Q: A loop glycine, with no side chain to cover its backbone, marks this site on a dihydrofolate reductase family protein from Candidatus Dojkabacteria. The binder is a nanobody, numbered sequentially rather than by an antibody scheme.

The target is: MHITLLMAQSANGLICDKNGKEDFLSKENWQIFVDKAKEIGCLIWGRTTYEAVSSWGSGYLKQLIGVRKIILSRSKKLFLPMGFEQAMSVSEAVYNLESAGIDKALVSGGSQTNSAFTQAGLVDELILLVNPVLIGEGKGIFSGLDFEIGLKLEKITTEKNEIIKMVYKVLN

The starting binder is: DVQLQESGGGLVQAGGSLRLSCAASGSTLSTYQVGWWRQAPGKEREFVARISRSGTKYLADSVKGRFTISIDSAENTLALQMNRLKPEDTAVYYCFAKKDRLYWGQGTQVTVSS

The predicted pose of the binder on its target:
Amino acid sequence: MHITLLMAQSANGLICDKNGKEDFLSKENWQIFVDKAKEIGCLIWGRTTYEAVSSWGSGYLKQLIGVRKIILSRSKKLFLPMGFEQAMSVSEAVYNLESAGIDKALVSGGSQTNSAFTQAGLVDELILLVNPVLIGEGKGIFSGLDFEIGLKLEKITTEKNEIIKMVYKVLN
Amino acid sequence: DVQLQESGGGLVQAGGSLRLSCAASGSTLSTYQVGWWRQAPGKEREFVARISRSGTKYLADSVKGRFTISIDSAENTLALQMNRLKPEDTAVYYCFAKKDRLYWGQGTQVTVSS
């Protein structure tokens, strides 16, 4: 399985403010994300990220119709609509996808989900969307786990709205 | 394809040591990222330790300083040396290897008694 981690961030590396809001990110970030999710065909989110996107209105999730969607949560009482699946752990998610013949997946938050996949050496590619905004207090791409993993820069491009897209190979 | 078989599990007292081994066939382990996950009763499988393809070692916080991971290239085996074992280390330990796909062993039981 080839796993891509894609995150939009502030210039100083934050994915949301202290209240969990992503309002500082332009809509171009969402379009880049949707295009990548459709290209890959499979998306993995943590529960917090799923709940945040669900709160933005139904139009956002509708753009992901046709993408296989896995929500990471240990909750036995999580109710998911049609087109969503639950996995209780990183290892369960990967096992279930590989057993189904799926060879590519996109991971896109939140910080704990990103960390769990990355520390375990499951992330093969990192895509960072760096936005022209500074956030004084908020959450980083990773949280809760200690690791230092090398990267090799593969590509850097300028996107609309002064977004810098960085593509790295993760050196696992 | 690689096939993985764990051995070395067993019962050990708290504070003791145990060495797990994972024998590989069908491919050379050094061409893979390799490591160990574990699953305690009633819990999900969790990451324990891995070695990158370049030889860099990563350990989960809960086992740092107590566990050591290594490859024996001559024997094509992966080892997990577990020292200062605690009851919470009780689990089935699974060997894994990753290249394009993720391969698992069948697991070996480790039981740490107080």
């Amino acid at each position: 399985m080839h796993i891509t981690l894609l995150m939009a961030q502030s210039a100083n590396g934050l994915i949301c403010d202290k209240n969990g809001k992503e309002d500082f990110l332009s809509k171009e970030n969402w379009q880049i994300f949707v295009d990548k999710a459709k290209e890959i065909g499979c998306l993995i989110w943590g529960r917090t990220t799923y709940e945040a996107v669900s709160s933005w209105g139904s139009g956002y999730l509708k753009q992901l119709i046709g993408v296989r969607k896995i929500i990471l949560s240990r909750s036995k009482k999580l109710f998911l609509p049609m087109g969503f699946e639950q996995a209780m752990s990183v290892s369960e998610a990967v096992y279930n996808l590989e057993s189904a013949g799926i060879d590519k997946a996109l991971v896109s938050g939140g910080s704990q989900t990103n960390s769990a996949f990355t520390q375990a050496g499951l992330v093969d590619e990192l895509i960072l969307l760096v936005n022209p905004v500074l956030i004084g207090e908020g959450k980083g791409i990773f949280s809760g786990l200690d690791f230092e993993i090398g990267l090799k820069l593969e590509k850097i491009t300028t996107e609309k709205n002064e977004i810098i897209k960085m593509v790295y190979k993760v050196l696992n | 394809d690689v096939q993985l078989q764990e051995s070395g599990g067993g019962l050990v007292q708290a504070g003791g040591s145990l060495r797990l081994s994972c024998a590989a066939s069908g491919s050379t382990l050094s061409t893979y990222q390799v490591g160990w996950w574990r699953q305690a009763p009633g819990k999900e499988r969790e990451f324990v330790a891995r070695i990158s393809r370049s030889g860099t070692k990563y350990l989960a916080d809960s086992v740092k300083g107590r566990f050591t991971i290594s490859i024996d290239s001559a024997e094509n085996t992966l080892a997990l040396q577990m020292n200062r074992l605690k009851p919470e280390d009780t689990a089935v330990y699974y060997c894994f290897a990753k290249k394009d796909r993720l391969y698992w062993g069948q697991g070996t039981q480790v039981t740490v008694s107080s």

How do they meet?

A: All structures and outcomes here are computed predictions, with no measurement behind them. The binder's Q33 and R50 meet that glycine, G121, while its framework residues W37 and F47 lie against neighbouring target helices. Each variant is built on, and compared with, the parent, meaning the best design so far.

Q: The binder's Y58, in CDR2, rests against the target's I149. True or false: Y to N at position 58 would boost affinity.

A: True, predicted affinity goes up, and this becomes the parent. N58 lies against the target's F147 and hydrogen-bonds to the backbone of E148. A short amide probably suits this loop's exposed backbone better than an aromatic ring does.

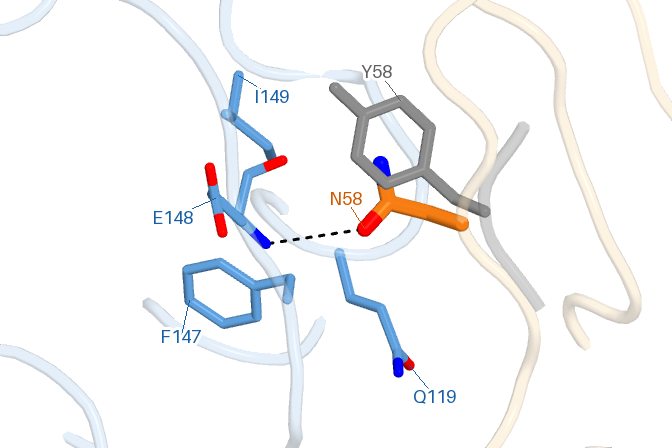
Y to N at position 58, with the old side chain gray, the new one orange, and target residues Q119, F147, E148 and I149 blue. Throughout, dashed lines are the polar contacts of just the one model drawn; the discussion ignores those that don't recur across predictions.

Q: In CDR3, L102 only grazes the target's V94 and E98. Could L to I at position 102 give a tighter hold?

A: Yes, a tighter hold is predicted, and the edit carries forward. I102 brushes the same residues plus the target's L122. Its different branching may fit better beside these hydrophobic side chains, though such faint contacts explain little.

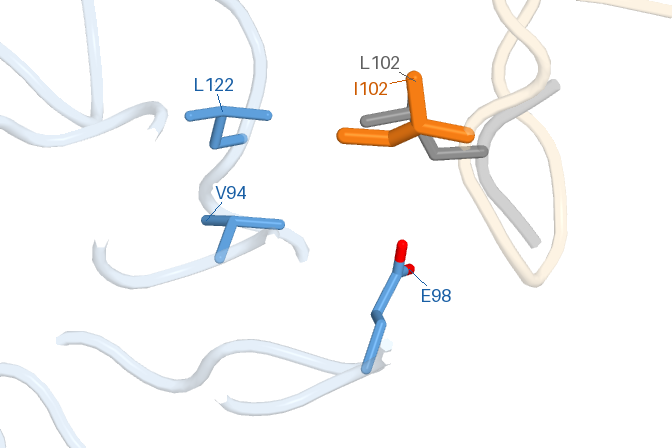
L to I at position 102, near target V94, E98 and L122.

Q: The binder's L59 skims the target's Q119 and D146. Its K98 touches target L122 and forms a salt bridge with D124, while its K99 has no lasting partner. Do L to S at position 59 and K to R at positions 98 and 99 cost any binding?

A: No, the variant gains predicted binding and becomes the parent. The backbone of S59 hydrogen-bonds to target Q119. R98 keeps the lysine's contacts and adds hydrogen bonds to the target backbone at M1, G121 and L122. Arginine's broad guanidinium group can donate in several directions, a plausible source of the gain, but the edits are not separated here.

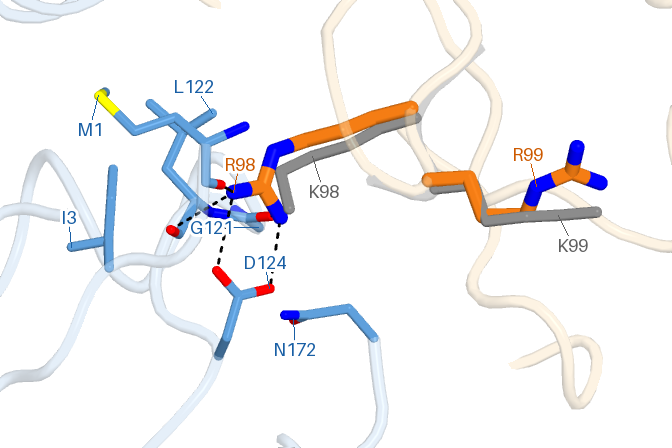
K to R at positions 98 and 99, with target M1, G121, L122 and D124.

Q: Now N58 meets target F147 and E148, S59 bonds to target Q119, and I102 brushes target V94, E98 and L122. Give me a call on N to F at position 58, S to L at position 59 and I to L at position 102: keep, cut, or indifferent?

A: Cut; predicted binding worsens greatly. F58 shifts to target I149, and L59 loses the bond to Q119, although L102 gains firmer contact with target V94 and E98. The variant largely reverses earlier edits, and the lost CDR2 hydrogen bonds may contribute.

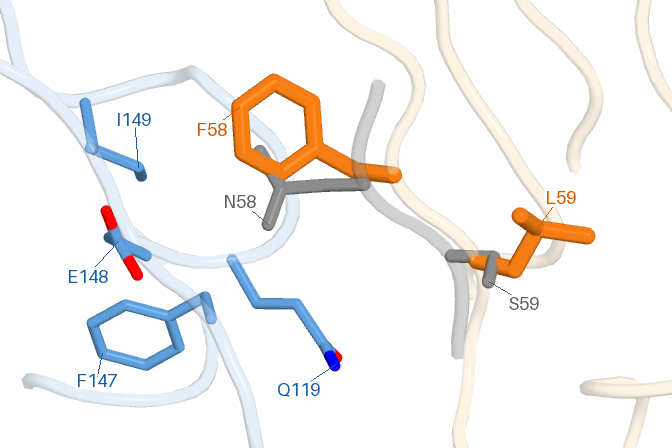
N to F at position 58 and S to L at position 59, with target Q119, F147, E148 and I149.

Q: R98 ties together the target's M1, G121, L122 and D124. True or false: R to M at position 98 would raise affinity.

A: False; expected affinity falls sharply, and no reliable binding arrangement emerges. Methionine is long but has neither charge nor side-chain donors, which likely explains the fall.

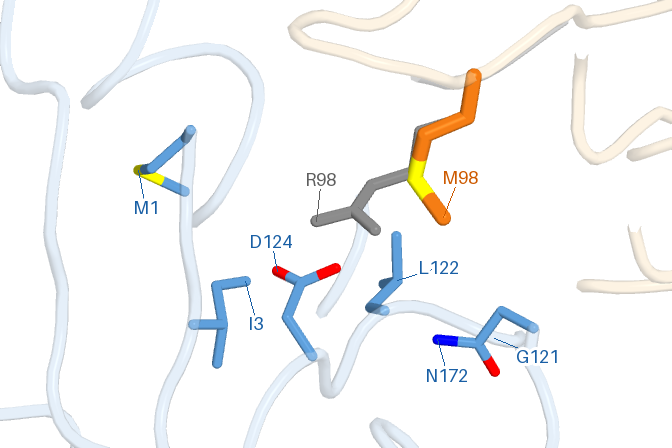
R to M at position 98, overlaid on the parent's pose, with target M1, G121, L122 and D124.

Q: In CDR2, R50 hydrogen-bonds to the backbone of target Q119 and lies over A120 and G121. Could R to E at position 50 tighten the hold?

A: No, the modelled hold is far looser, and the binder's placement becomes uncertain. Backbone carbonyls at the end of a helix favor donors and positive charge, so glutamate is probably a mismatch.

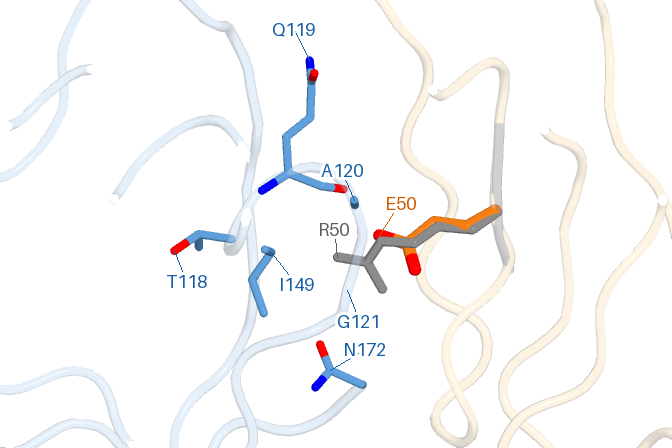
R to E at position 50, overlaid on the parent's pose, with target Q119, A120 and G121.

Q: S52 touches the target's terminal N172, S59 bonds to target Q119, and I102 grazes target V94, E98 and L122. Is there a cost to S to P at position 52, S to F at position 59 and I to G at position 102?

A: Yes, much predicted binding is lost. P52 and F59 preserve the old contacts, but G102 loses touch, and the binder's K64 and R98 give up bonds to the target backbone. Proline and glycine may alter the loop shapes, though no single edit can be blamed.

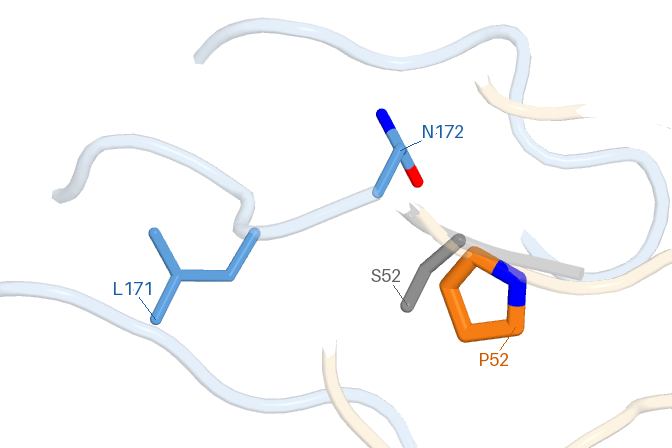
S to P at position 52, beside target L171 and N172.

Q: T56, in CDR2, just reaches the target's E148. Keep, cut, or indifferent on T to V at position 56?

A: Indifferent; computed binding is about flat, and the parent stays. Valine makes the same glancing contact, suggesting that threonine's hydroxyl does little here.

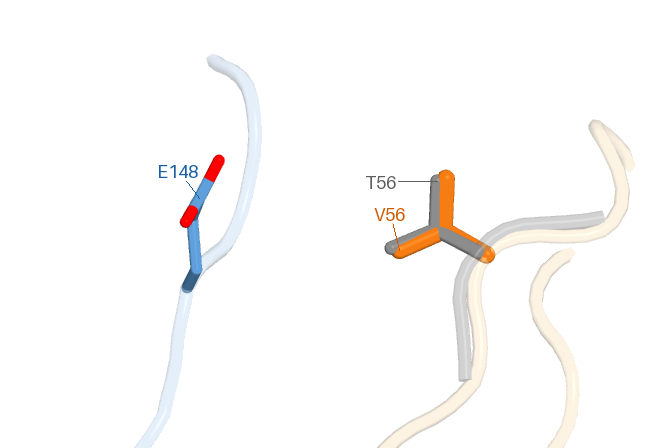
T to V at position 56, beside target E148.

Q: Back to R98 and its bonds to target M1, G121, L122 and D124. True or false: R to V at position 98 would improve affinity.

A: False; predicted affinity drops steeply, with no dependable picture of the complex. Short, nonpolar valine presumably cannot replace any of those bonds.

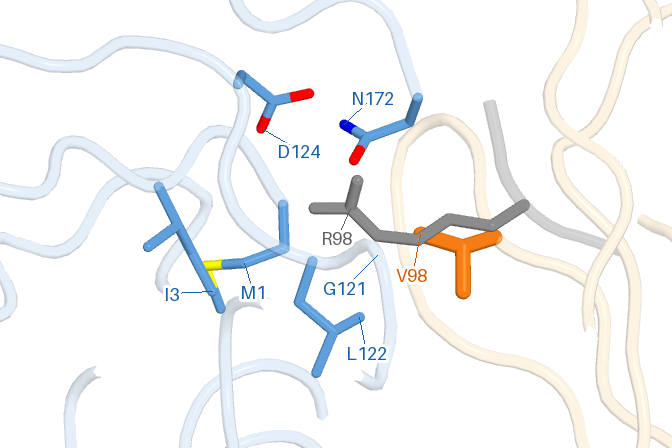
R to V at position 98, with target M1, G121, L122 and D124.

Q: In CDR1, Q33 bonds to the backbone of target G121 and touches N172. The binder's D100 pairs backbone to backbone with target M1, and its I102 skims target V94, E98 and L122. Could Q to N at position 33, D to S at position 100 and I to L at position 102 strengthen the hold?

A: No, a looser hold is predicted. N33 keeps its hydrogen bond but sits less snugly on G121, S100 adds a bond to M1, and L102 engages V94 and E98. Elsewhere, the binder's W37 and D61 lose contacts, so the combination may unsettle the wider fit.

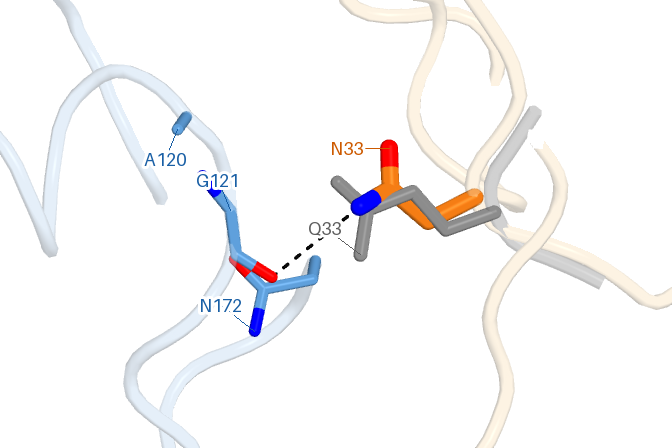
Q to N at position 33, with target A120, G121 and N172.

Q: With Q33 against the target's G121 and N172, does Q to K at position 33 alone cost anything?

A: Yes, the predicted loss is large. K33 gains a salt bridge with target D124 and still touches N172, but leaves G121. Closer contacts at the binder's I102 do not compensate. The missing backbone bond may matter, as may placing another positive charge near the binder's R98.

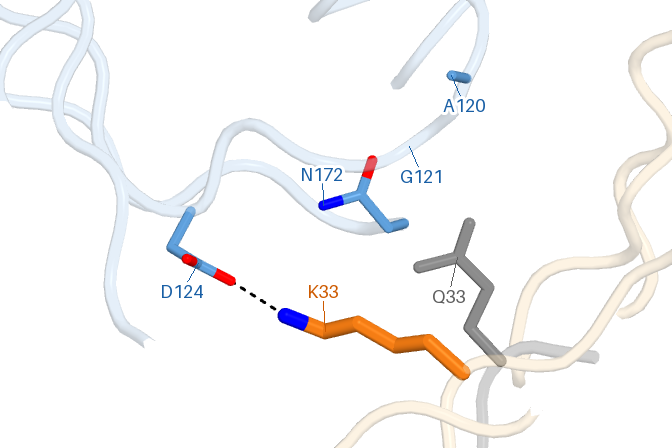
Q to K at position 33, with target G121, D124 and N172.

Q: What is the call on R to Y at position 98, replacing the arginine that links target M1, G121, L122 and D124?

A: Cut; modelled binding is far worse. Y98 retains only a hydrogen bond to the M1 backbone. A neutral hydroxyl seems unable to stand in for the charged guanidinium.

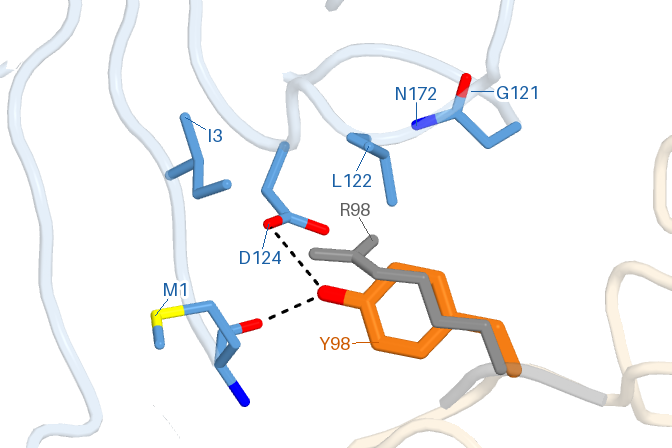
R to Y at position 98, with target M1, G121, L122 and D124.

Q: R50 bonds to target Q119 and covers A120 and G121. True or false: R to M at position 50 would boost affinity.

A: False; predicted affinity goes down. M50 only brushes those residues and target N172, while the binder's Q33 and N58 also lose contacts. Length without a hydrogen-bond donor appears insufficient.

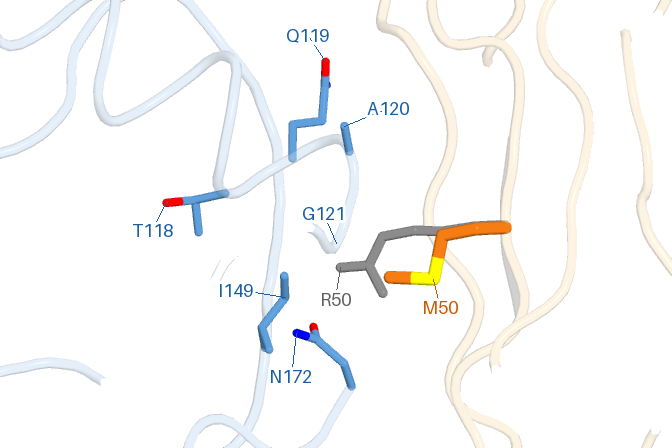
R to M at position 50, with target Q119, A120, G121 and N172.

Q: Q33 meets target G121 and N172, while the binder's R53 and D100 pair their backbones with target N172 and M1, respectively. Could Q to N at position 33, R to E at position 53 and D to S at position 100 give a firmer grip?

A: No, the computed grip is looser. N33 still bonds to G121 and S100 adds a bond to M1, but N33 leaves N172 and E53 scarcely reaches it. The binder's W37 and D61 again lose contacts. Loosening at the target's C-terminus may contribute, though each edit's share is unknown.

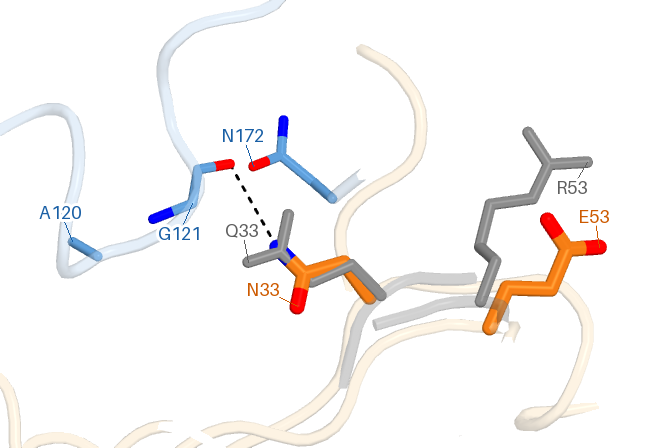
Q to N at position 33 and R to E at position 53, with target A120, G121 and N172.

Q: I102 lightly contacts target V94, E98 and L122. Does I to P at position 102 cost any binding?

A: Yes, predicted binding weakens. P102 grazes only E98, and the binder's R98 and D100 let go of target L122 and M1, respectively. Proline's constrained backbone probably distorts CDR3.

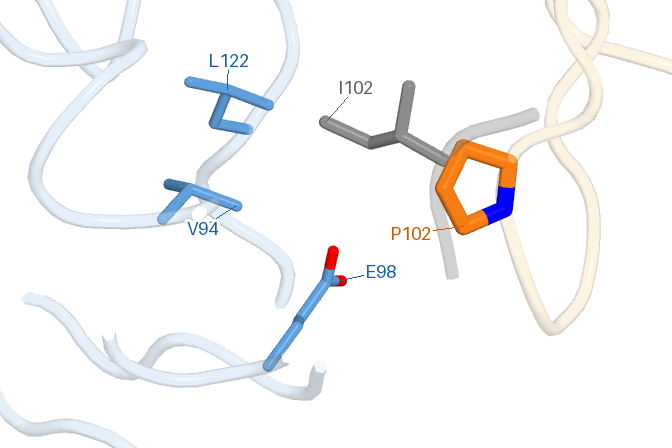
I to P at position 102, near target V94, E98 and L122.

Q: S52 sits against the target's N172. Keep, cut, or indifferent on S to F at position 52?

A: Cut; expected binding worsens severely, and the binder cannot be placed with confidence. There may be too little room for a phenyl ring beside the target's chain end.

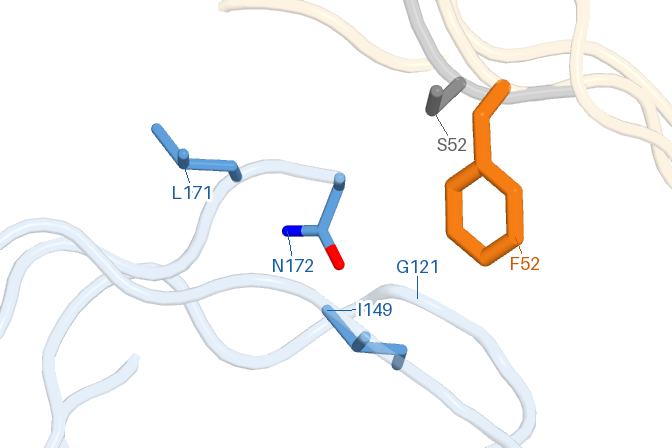
S to F at position 52, with target G121, I149, L171 and N172.

Q: Take R50 again, on target Q119, A120 and G121. True or false: R to N at position 50 would raise affinity.

A: False; modelled affinity declines. N50 makes only faint contact with that stretch. Asparagine can donate hydrogen bonds, but is probably too short to reach the Q119 backbone.

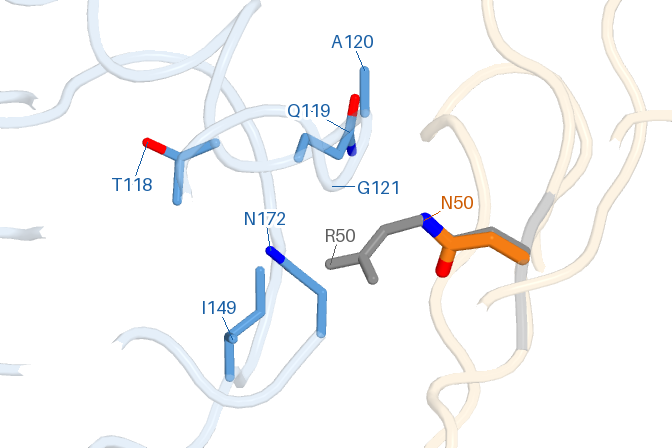
R to N at position 50, with target Q119, A120 and G121.

Q: S59 bonds to target Q119, R98 holds target M1, G121, L122 and D124, and the binder's R101 skims target M1 and E98. Could S to N at position 59, R to F at position 98 and R to D at position 101 tighten the hold?

A: No, the predicted hold is far looser, with no trustworthy arrangement to inspect. Losing R98 could be enough, judging by the single edits there, so the other edits' effects remain unclear.

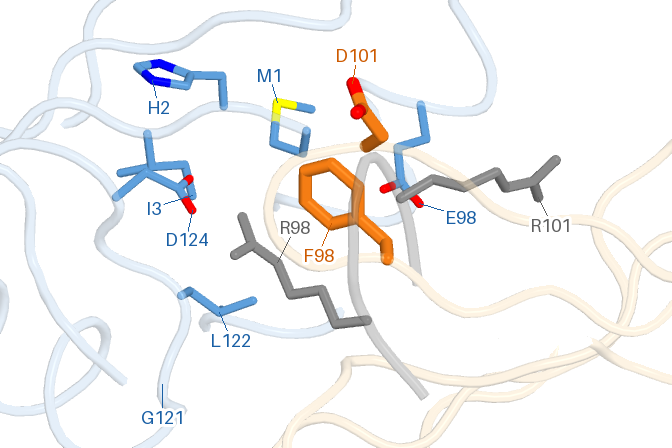
R to F at position 98 and R to D at position 101, with target M1, E98, G121, L122 and D124.

Q: Which design comes out best overall?

A: The one carrying Y to N at position 58, L to S at position 59, K to R at positions 98 and 99, and L to I at position 102. It is predicted to bind far better than the start, through a confidently modelled interface.

Its sequence is: DVQLQESGGGLVQAGGSLRLSCAASGSTLSTYQVGWWRQAPGKEREFVARISRSGTKNSADSVKGRFTISIDSAENTLALQMNRLKPEDTAVYYCFARRDRIYWGQGTQVTVSS

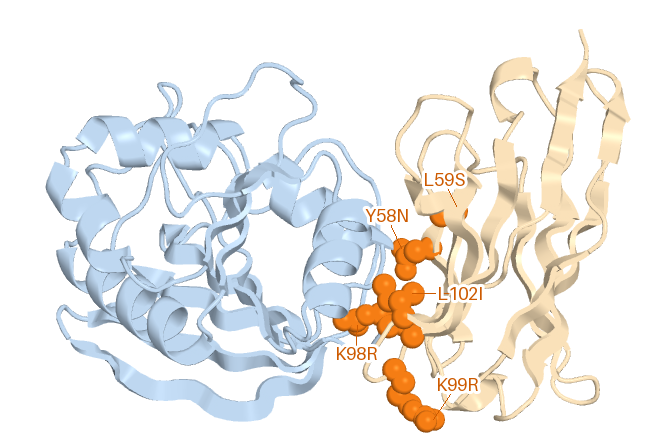
The final complex, with the target pale blue, the binder pale orange, and side chains that differ from the start as orange spheres.

Q: What does this target want from a binder?

A: The predictions favor hydrogen-bond donors that reach its exposed backbone. On the binder, that means arginine at 98, which also pairs with target D124, arginine at 50, glutamine at 33 and asparagine at 58. They also favor a small serine at 52 and isoleucine at 102, while 56 accepts threonine or valine. S59 and R99 have support only as part of a group. The framework's W37 and F47 supply aromatic packing, and its E44, D61 and K64 polar contacts, though no edit tests them.

They argue against nonpolar or aromatic residues at 98, acidic, shorter or nonpolar ones at 50, bulk at 52, proline at 102, and lysine at 33, even with its new salt bridge.